Our target was an archaeal SH2 domain-containing protein, or possibly one domain of it: MATELPVAHLESLDPEKTFFVETEDSSFVLHLTKGLFYVRRTTSKDPRYCLVTKINGKNKYKESDLDLYAELSYIHPKLNQEVLGGKIKSVALR

We began with this 92-residue minibinder: SLPPMSKRQMKRVIRMLLPEKEAQKVIKSIEDMDDNLTESEMKAVFKKIMSILKKILPDLYKLLKKRFKKYGVELLFEIAKFQSEEDDEEEQ

In silico complex, binder last:
């Protein structure tokens, strides 16, 4: 189940693609633009996006690496350290 | 060409890329700059961020280095879009 952002907010960001991702433990919105994924946990009150640093342990990632059973690494906005996002169980392109 | 980046936009980039303690140091270092940064100033601030990231978050450093080579300062404007918090509120 995807969390929807307001249309006006999405237009101001103008990402190339938006994905809704579910893992074992959480849900995320990912925006792709200029070769970077920006991720936000939909279940958190913290509205901040974080950069995805790796997909499956690789920092030279591409869009197709975002797939079932992949694991994201991103910078936690409160801890300011790299954390694992959990293994992906579903990906939906908006 | 792109409009000049405001100091507010640059502070968003700094907070997006650096842990709070390091981000505040860089933010203090730019307070004396004019409110609108030229491309040269944007690159100088980004180099400061990168020198810190190389030490503390090398995987993020590597990722950003490759993307900046391809996209230049446009990357910084994209990063600034993804932070919405007011700078004054975080200083409290």
């Amino acid at each position: 189940m995807a969390t929807e952002l307001p249309v006006a907010h999405l237009e101001s960001l103008d990402p190339e693609k938006t994905f809704f991702v579910e893992t074992e433990d959480s849900s995320f919105v990912l925006h792709l633009t200029k070769g970077l994924f920006y991720v936000r946990r939909t279940t958190s009150k913290d509205p901040r996006y974080c950069l995805v640093t790796k997909i499956n342990g690789k920092n030279k990632y591409k869009e197709s690496d975002l797939d079932l059973y992949a694991e994201l690494s991103y910078i936690h906005p409160k801890l300011n350290q790299e954390v694992l996002g959990g293994k992906i169980k579903s990906v939906a392109l908006r | 060409s792109l409009p000049p980046m405001s100091k507010r936009q640059m502070k968003r980039v700094i907070r997006m890329l650096l842990p709070e303690k390091e981000a505040q140091k860089v933010i203090k270092s730019i307070e004396d700059m004019d409110d609108n940064l030229t491309e040269s100033e944007m690159k100088a601030v980004f180099k400061k961020i990168m020198s810190i990231l190389k030490k503390i978050l090398p995987d993020l450093y590597k990722l950003l280095k490759k993307r900046f080579k391809k996209y230049g300062v446009e990357l910084l404007f994209e990063i600034a879009k993804f932070q919405s918090e007011e700078d004054d509120e975080e200083e409290q």

The site centered on target strands carrying L36, Y38, T53 and I75, with Y49 and L51 on a loop and positive charges at K34, K54 and K60. The binder met this surface mainly through helices 1, 4 and 5. Every structure and outcome here is a computed prediction, untested by experiment. Each candidate was made from the best design so far, which I'll call the parent.

We started with K66E/F82K. Binder K66 lay near the like charge of target K60, while F82, on helix 5, nestled among target L13, H31, T33, Y38 and Y49. In this variant, the predicted interaction was weakened. No reliable pose emerged. Putting a charge in place of a well-packed ring was a plausible cause, though the two replacements weren't separated.

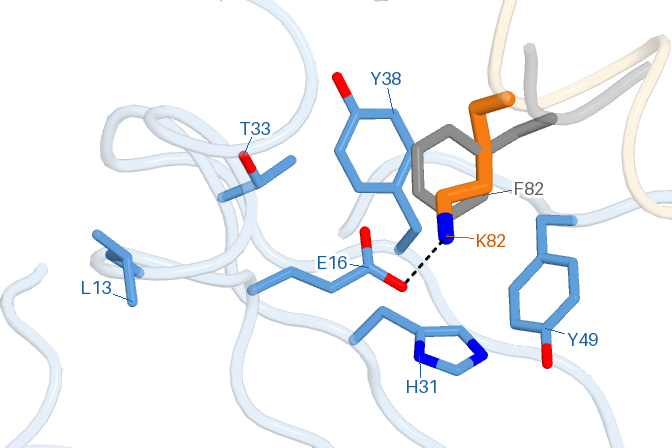
F82K among target L13, H31, T33, Y38 and Y49, with the old side chain gray, the new one orange and target residues blue. Only one of the repeated predictions is pictured each time, with dashes for its possible hydrogen bonds; the text goes by what most predictions agree on, which may be fewer bonds.

Next came D59K, on helix 4, where the aspartate formed a salt bridge with target K54 and a hydrogen bond to target N59. Our calculations indicated that D59K strongly disfavored complex formation. The binder could no longer be placed with confidence, probably because attraction to target K54 had become repulsion.

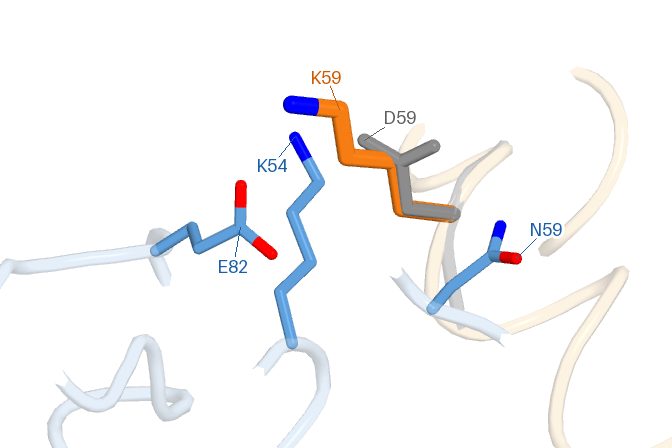
D59K, laid onto the parent's pose, beside target K54, N59 and E82.

K66Q/E78D changed the lysine near target K60 and a helix 5 glutamate resting against target K34. With this pair introduced, predicted affinity rose, and the candidate became the parent. Binder Q66 packed against target K60, and the shorter D78 formed a salt bridge with target K34. Elsewhere, binder R67 gained a hydrogen bond to the target Y61 backbone and L75 met target L36, while D59 kept only a backbone bond to target N59. Better charge pairing may have helped.

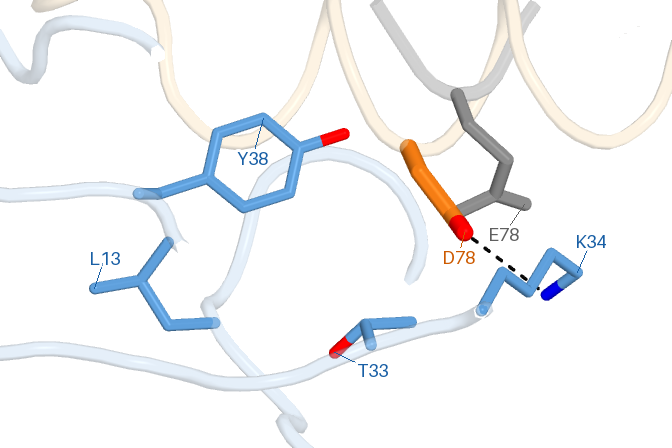
E78D with target L13, T33, K34 and Y38.

D59E/E90D lengthened the acid paired with target K54 and shortened one on helix 6 that had no lasting target contact. The modelled interaction was strengthened, and both replacements were carried forward. Binder E59 lacked the salt bridge, but packed against target K54 and E82 and added a hydrogen bond to target N59. Since D90 still found no steady partner, the extra reach of E59 seemed the likelier explanation, although it wasn't tested alone.

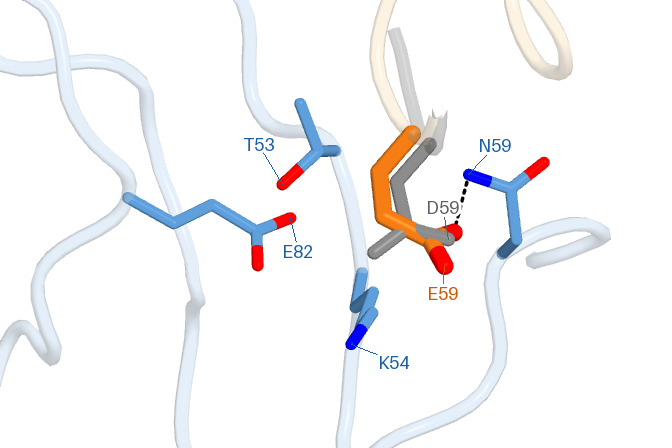
D59E with target T53, K54, N59 and E82.

Q66K put lysine back where glutamine leaned on target K60. The calculations indicated that this was roughly neutral toward complex formation, and the parent kept Q66. The like charges were neighbors again, and binder R67 lost its packing against target G35 and its bond to target Y61. That tolerance suggested E78D had mattered more in the earlier pair.

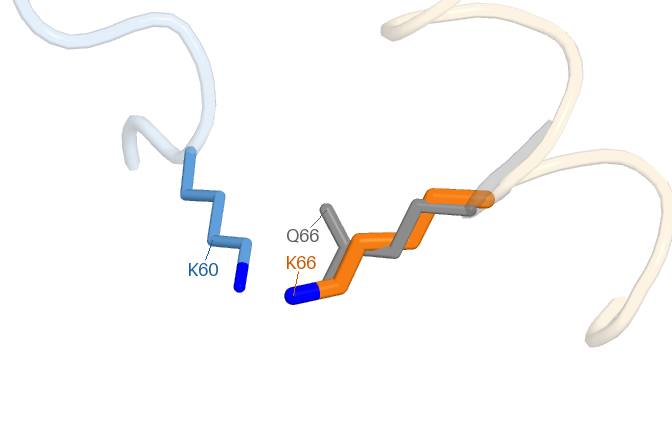
Q66K beside target K60.

In R67E/L75F, both original residues touched target L36, and the helix 4 arginine also hydrogen-bonded to the target backbone at G35 and Y61. With these replacements, computed affinity fell. Binder E67 still touched target L36 but made neither bond, F75 only grazed the surface, and D78 lost its packing against target K34. A glutamate side chain cannot donate hydrogen bonds to backbone carbonyls, which may explain part of the loss.

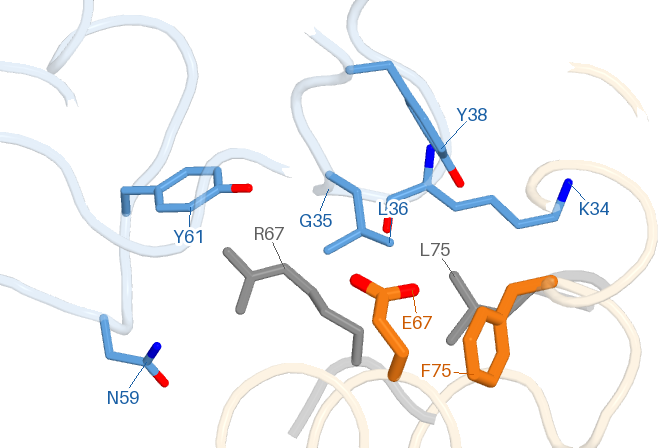
R67E/L75F with target K34, G35, L36, Y38 and Y61.

E59A/L63Y altered two helix 4 residues, the glutamate contacting target K54, N59 and E82, and a leucine against target L36 and Y61. In this variant, the predicted interaction was greatly weakened, leaving no trustworthy pose. Alanine may have given up useful polar contacts, tyrosine may have crowded the leucine's space, or both.

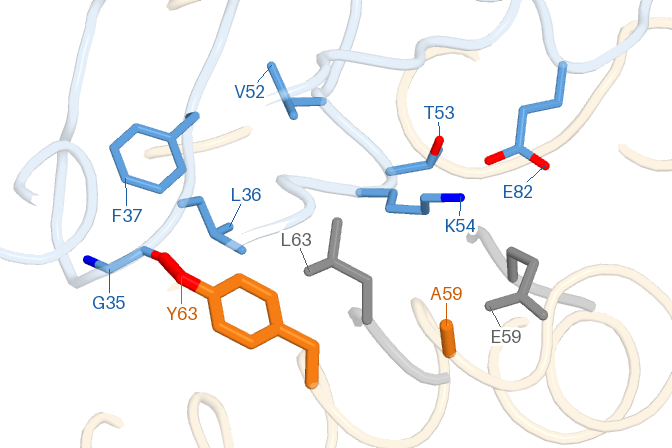
E59A/L63Y with target G35, L36, T53, K54 and E82.

E59K/R67F changed that same glutamate along with the arginine bonded to the target backbone. Our calculations indicated that the pair strongly disfavored complex formation. No dependable arrangement emerged. The charge reversal near target K54 echoed D59K, and phenylalanine had no side-chain donors, so either could have contributed.

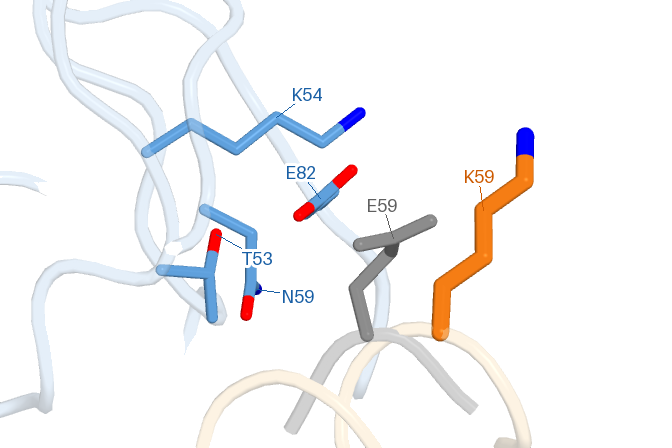
E59K, laid onto the parent's pose, with target T53, K54, N59 and E82.

R67L changed only the arginine that lay against target G35 and L36 and bonded to the backbone of G35 and Y61. With leucine introduced, predicted affinity fell sharply, and the binder's placement became uncertain. A hydrophobic side chain apparently could not substitute for arginine's reach and hydrogen bonds.

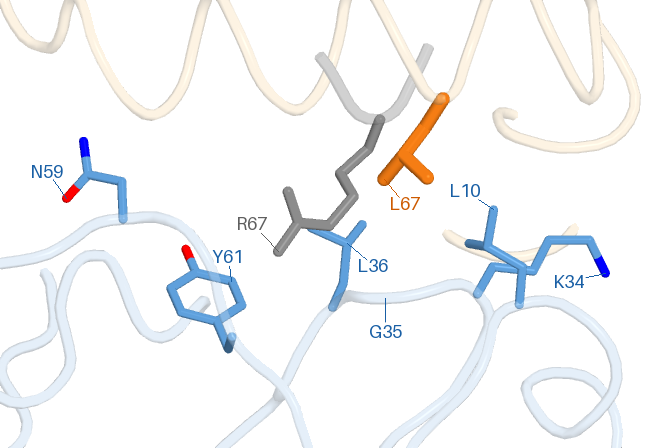
R67L with target K34, G35, L36 and Y61.

L60P/D87E replaced a helix 4 leucine seated on target L51, T53 and I75, plus a helix 6 aspartate with no steady contact. The modelled interaction was much weaker. Of those partners, binder P60 kept only T53, and E87 merely brushed target R48. Binder L64 picked up target L51, but E59 stopped packing against target E82. Proline probably cost hydrophobic coverage and may also have strained the helix.

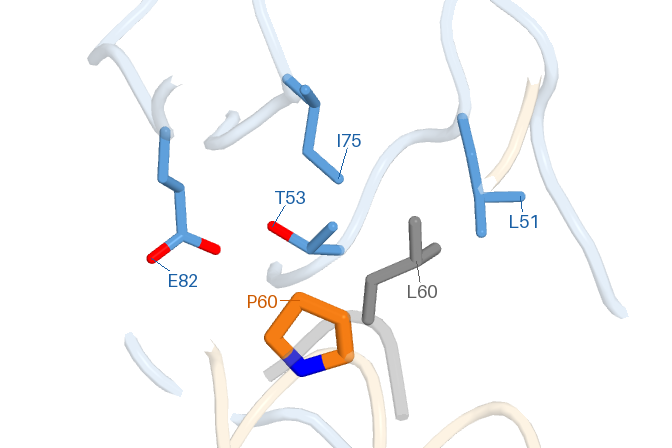
L60P with target L51, T53, I75 and E82.

L60K exchanged that same leucine, over target L51, T53 and I75, for lysine. By our calculations, this strongly disfavored complex formation. The new lysine touched only target I75, and binder E59 again lost its packing against target E82, although S84 gained a contact with target P47. Because lysine suits helices, this pointed to a need for hydrophobic packing here, beyond an intact helix.

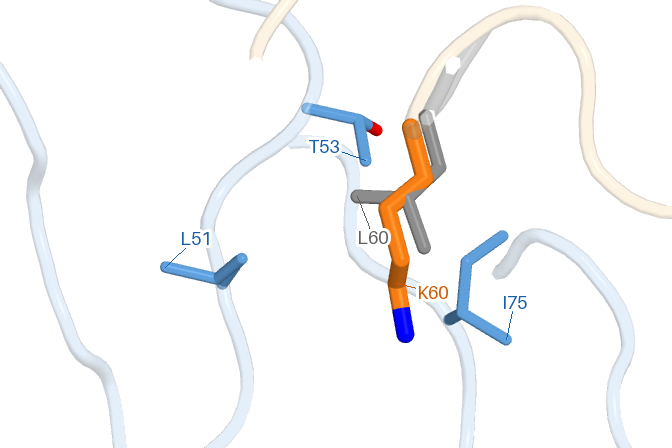
L60K with target L51, T53 and I75.

M16F took us to helix 1, where the parent's methionine lay against target Y38, Y49 and C50. With phenylalanine introduced, predicted affinity rose, and this candidate became the parent. Binder F16 kept those partners and reached target L51, which methionine had touched in the starting design. A broad, rigid ring likely filled this aromatic and hydrophobic patch better than a flexible chain.

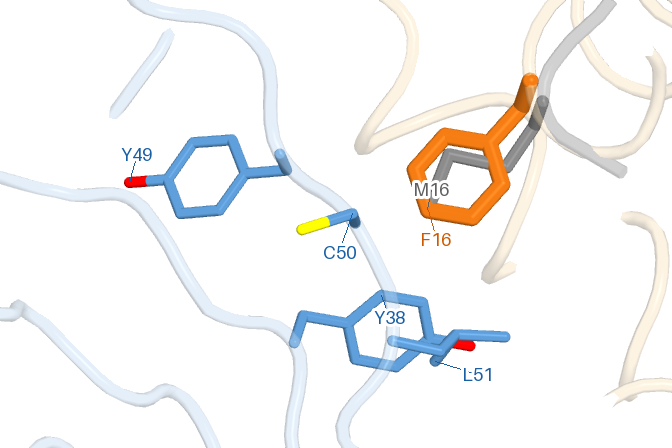
M16F with target Y38, Y49, C50 and L51.

Y71R/K81A replaced a helix 4 tyrosine resting on target K34 and a helix 5 lysine that skimmed target H9, S12 and L13. In this variant, the computed interaction was greatly weakened. There was no reliable pose to inspect. Arginine might have repelled target K34, but I couldn't rule out a cost from K81A.

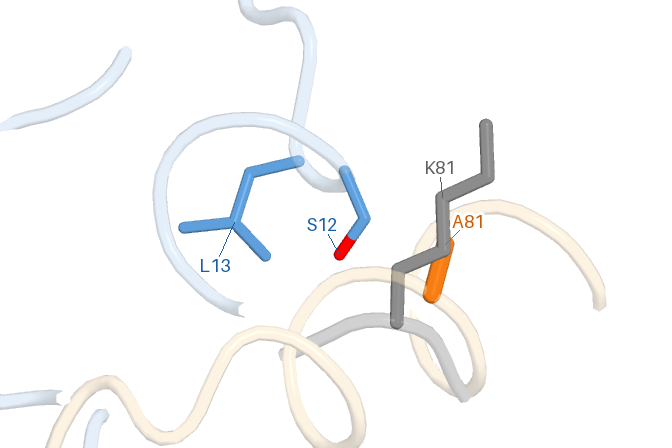
K81A, laid onto the parent's pose, near target S12 and L13.

E85P/E91D involved a loop glutamate lightly touching target P6 and H9, and a helix 6 glutamate without a steady partner. Our calculations indicated that the pair was about neutral toward complex formation, so the parent stayed. Binder P85 met target A8, D91 remained unengaged, and F82 lost contact with target H31. These small changes may have offset each other, or simply mattered little.

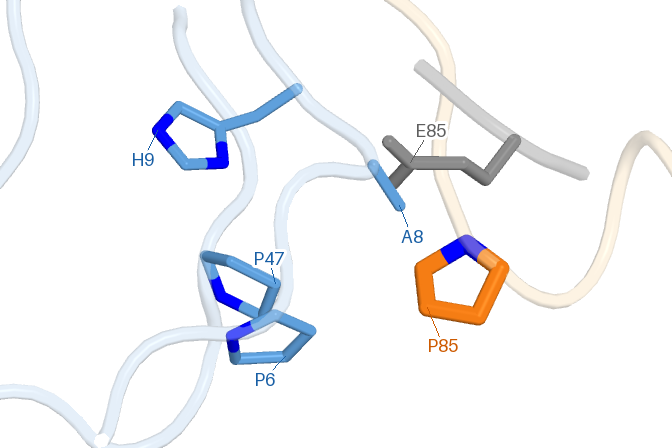
E85P with target P6, A8, H9 and P47.

L17M/E59K changed a helix 1 leucine that just reached target L51, together with the glutamate against target K54 and E82. With both introduced, expected affinity fell steeply, and no clear pose remained. The methionine's share was unknown, but the result matched the other candidates with lysine at binder position 59.

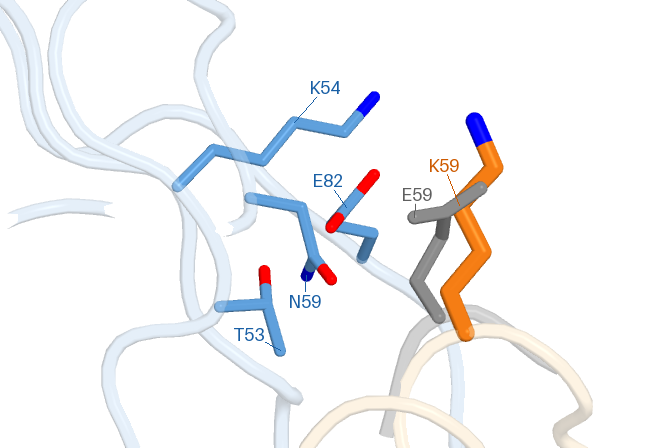
E59K with target T53, K54, N59 and E82.

L63D/R67D put aspartates on successive turns of helix 4, where both original residues contacted target L36 and Y61. In this variant, the predicted interaction was greatly weakened, and the binder had no convincing placement. Short, charged side chains presumably supplied neither leucine's hydrophobic surface nor arginine's hydrogen bonds.

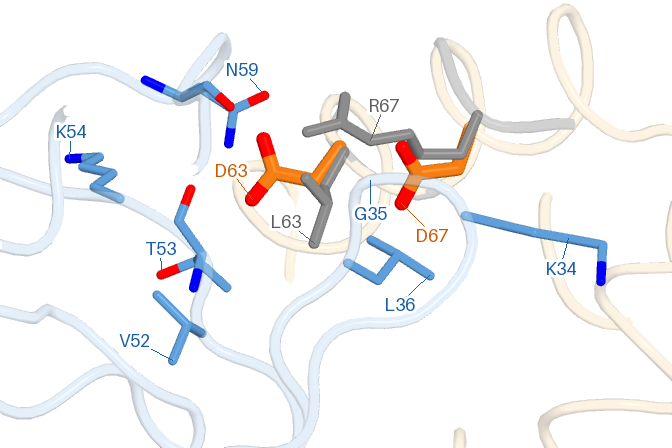
L63D/R67D, laid onto the parent's pose, with target K34, G35, L36 and N59.

The best design overall carried M16F/D59E/K66Q/E78D/E90D. It had a confidently modelled interface and was predicted to bind far better than the starting design.

Its sequence was: SLPPMSKRQMKRVIRFLLPEKEAQKVIKSIEDMDDNLTESEMKAVFKKIMSILKKILPELYKLLKQRFKKYGVELLFDIAKFQSEEDDEDEQ

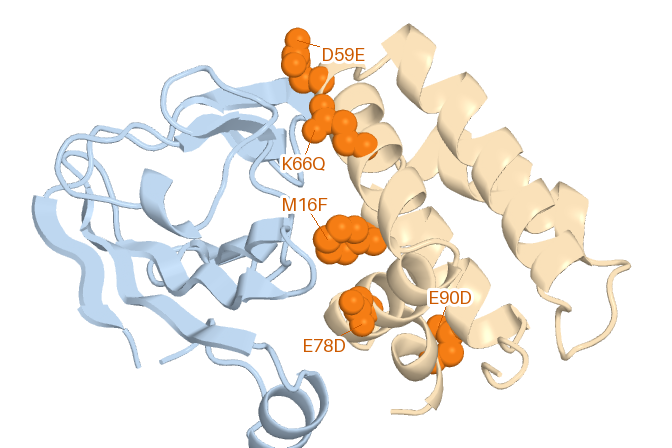
The whole final complex, with the target pale blue, the binder pale orange and the side chains changed from the start as orange spheres.

So what did this target want from a binder? The predictions favored a hydrophobic center, with an aromatic ring at binder position 16 against target Y38, Y49, C50 and L51, and leucine at 60 against target L51 and I75. They also supported keeping binder L63 on target L36 and Y61, Y71 on target K34, and F82 among target L13, H31, Y38 and Y49, though those three were only changed in pairs.

Around that center, they favored arginine at binder position 67 to bond with the target backbone, an acid at 59 near target K54, probably glutamate, and most likely aspartate at 78 to pair with target K34. Binder position 66 accepted glutamine or lysine, and the acidic tail tolerated some change. The replacements to avoid, by these predictions, were lysine at 59, lysine or proline at 60, and those that stripped position 67 of its hydrogen-bond donors, with more tentative warnings against charges at 63, 71 and 82.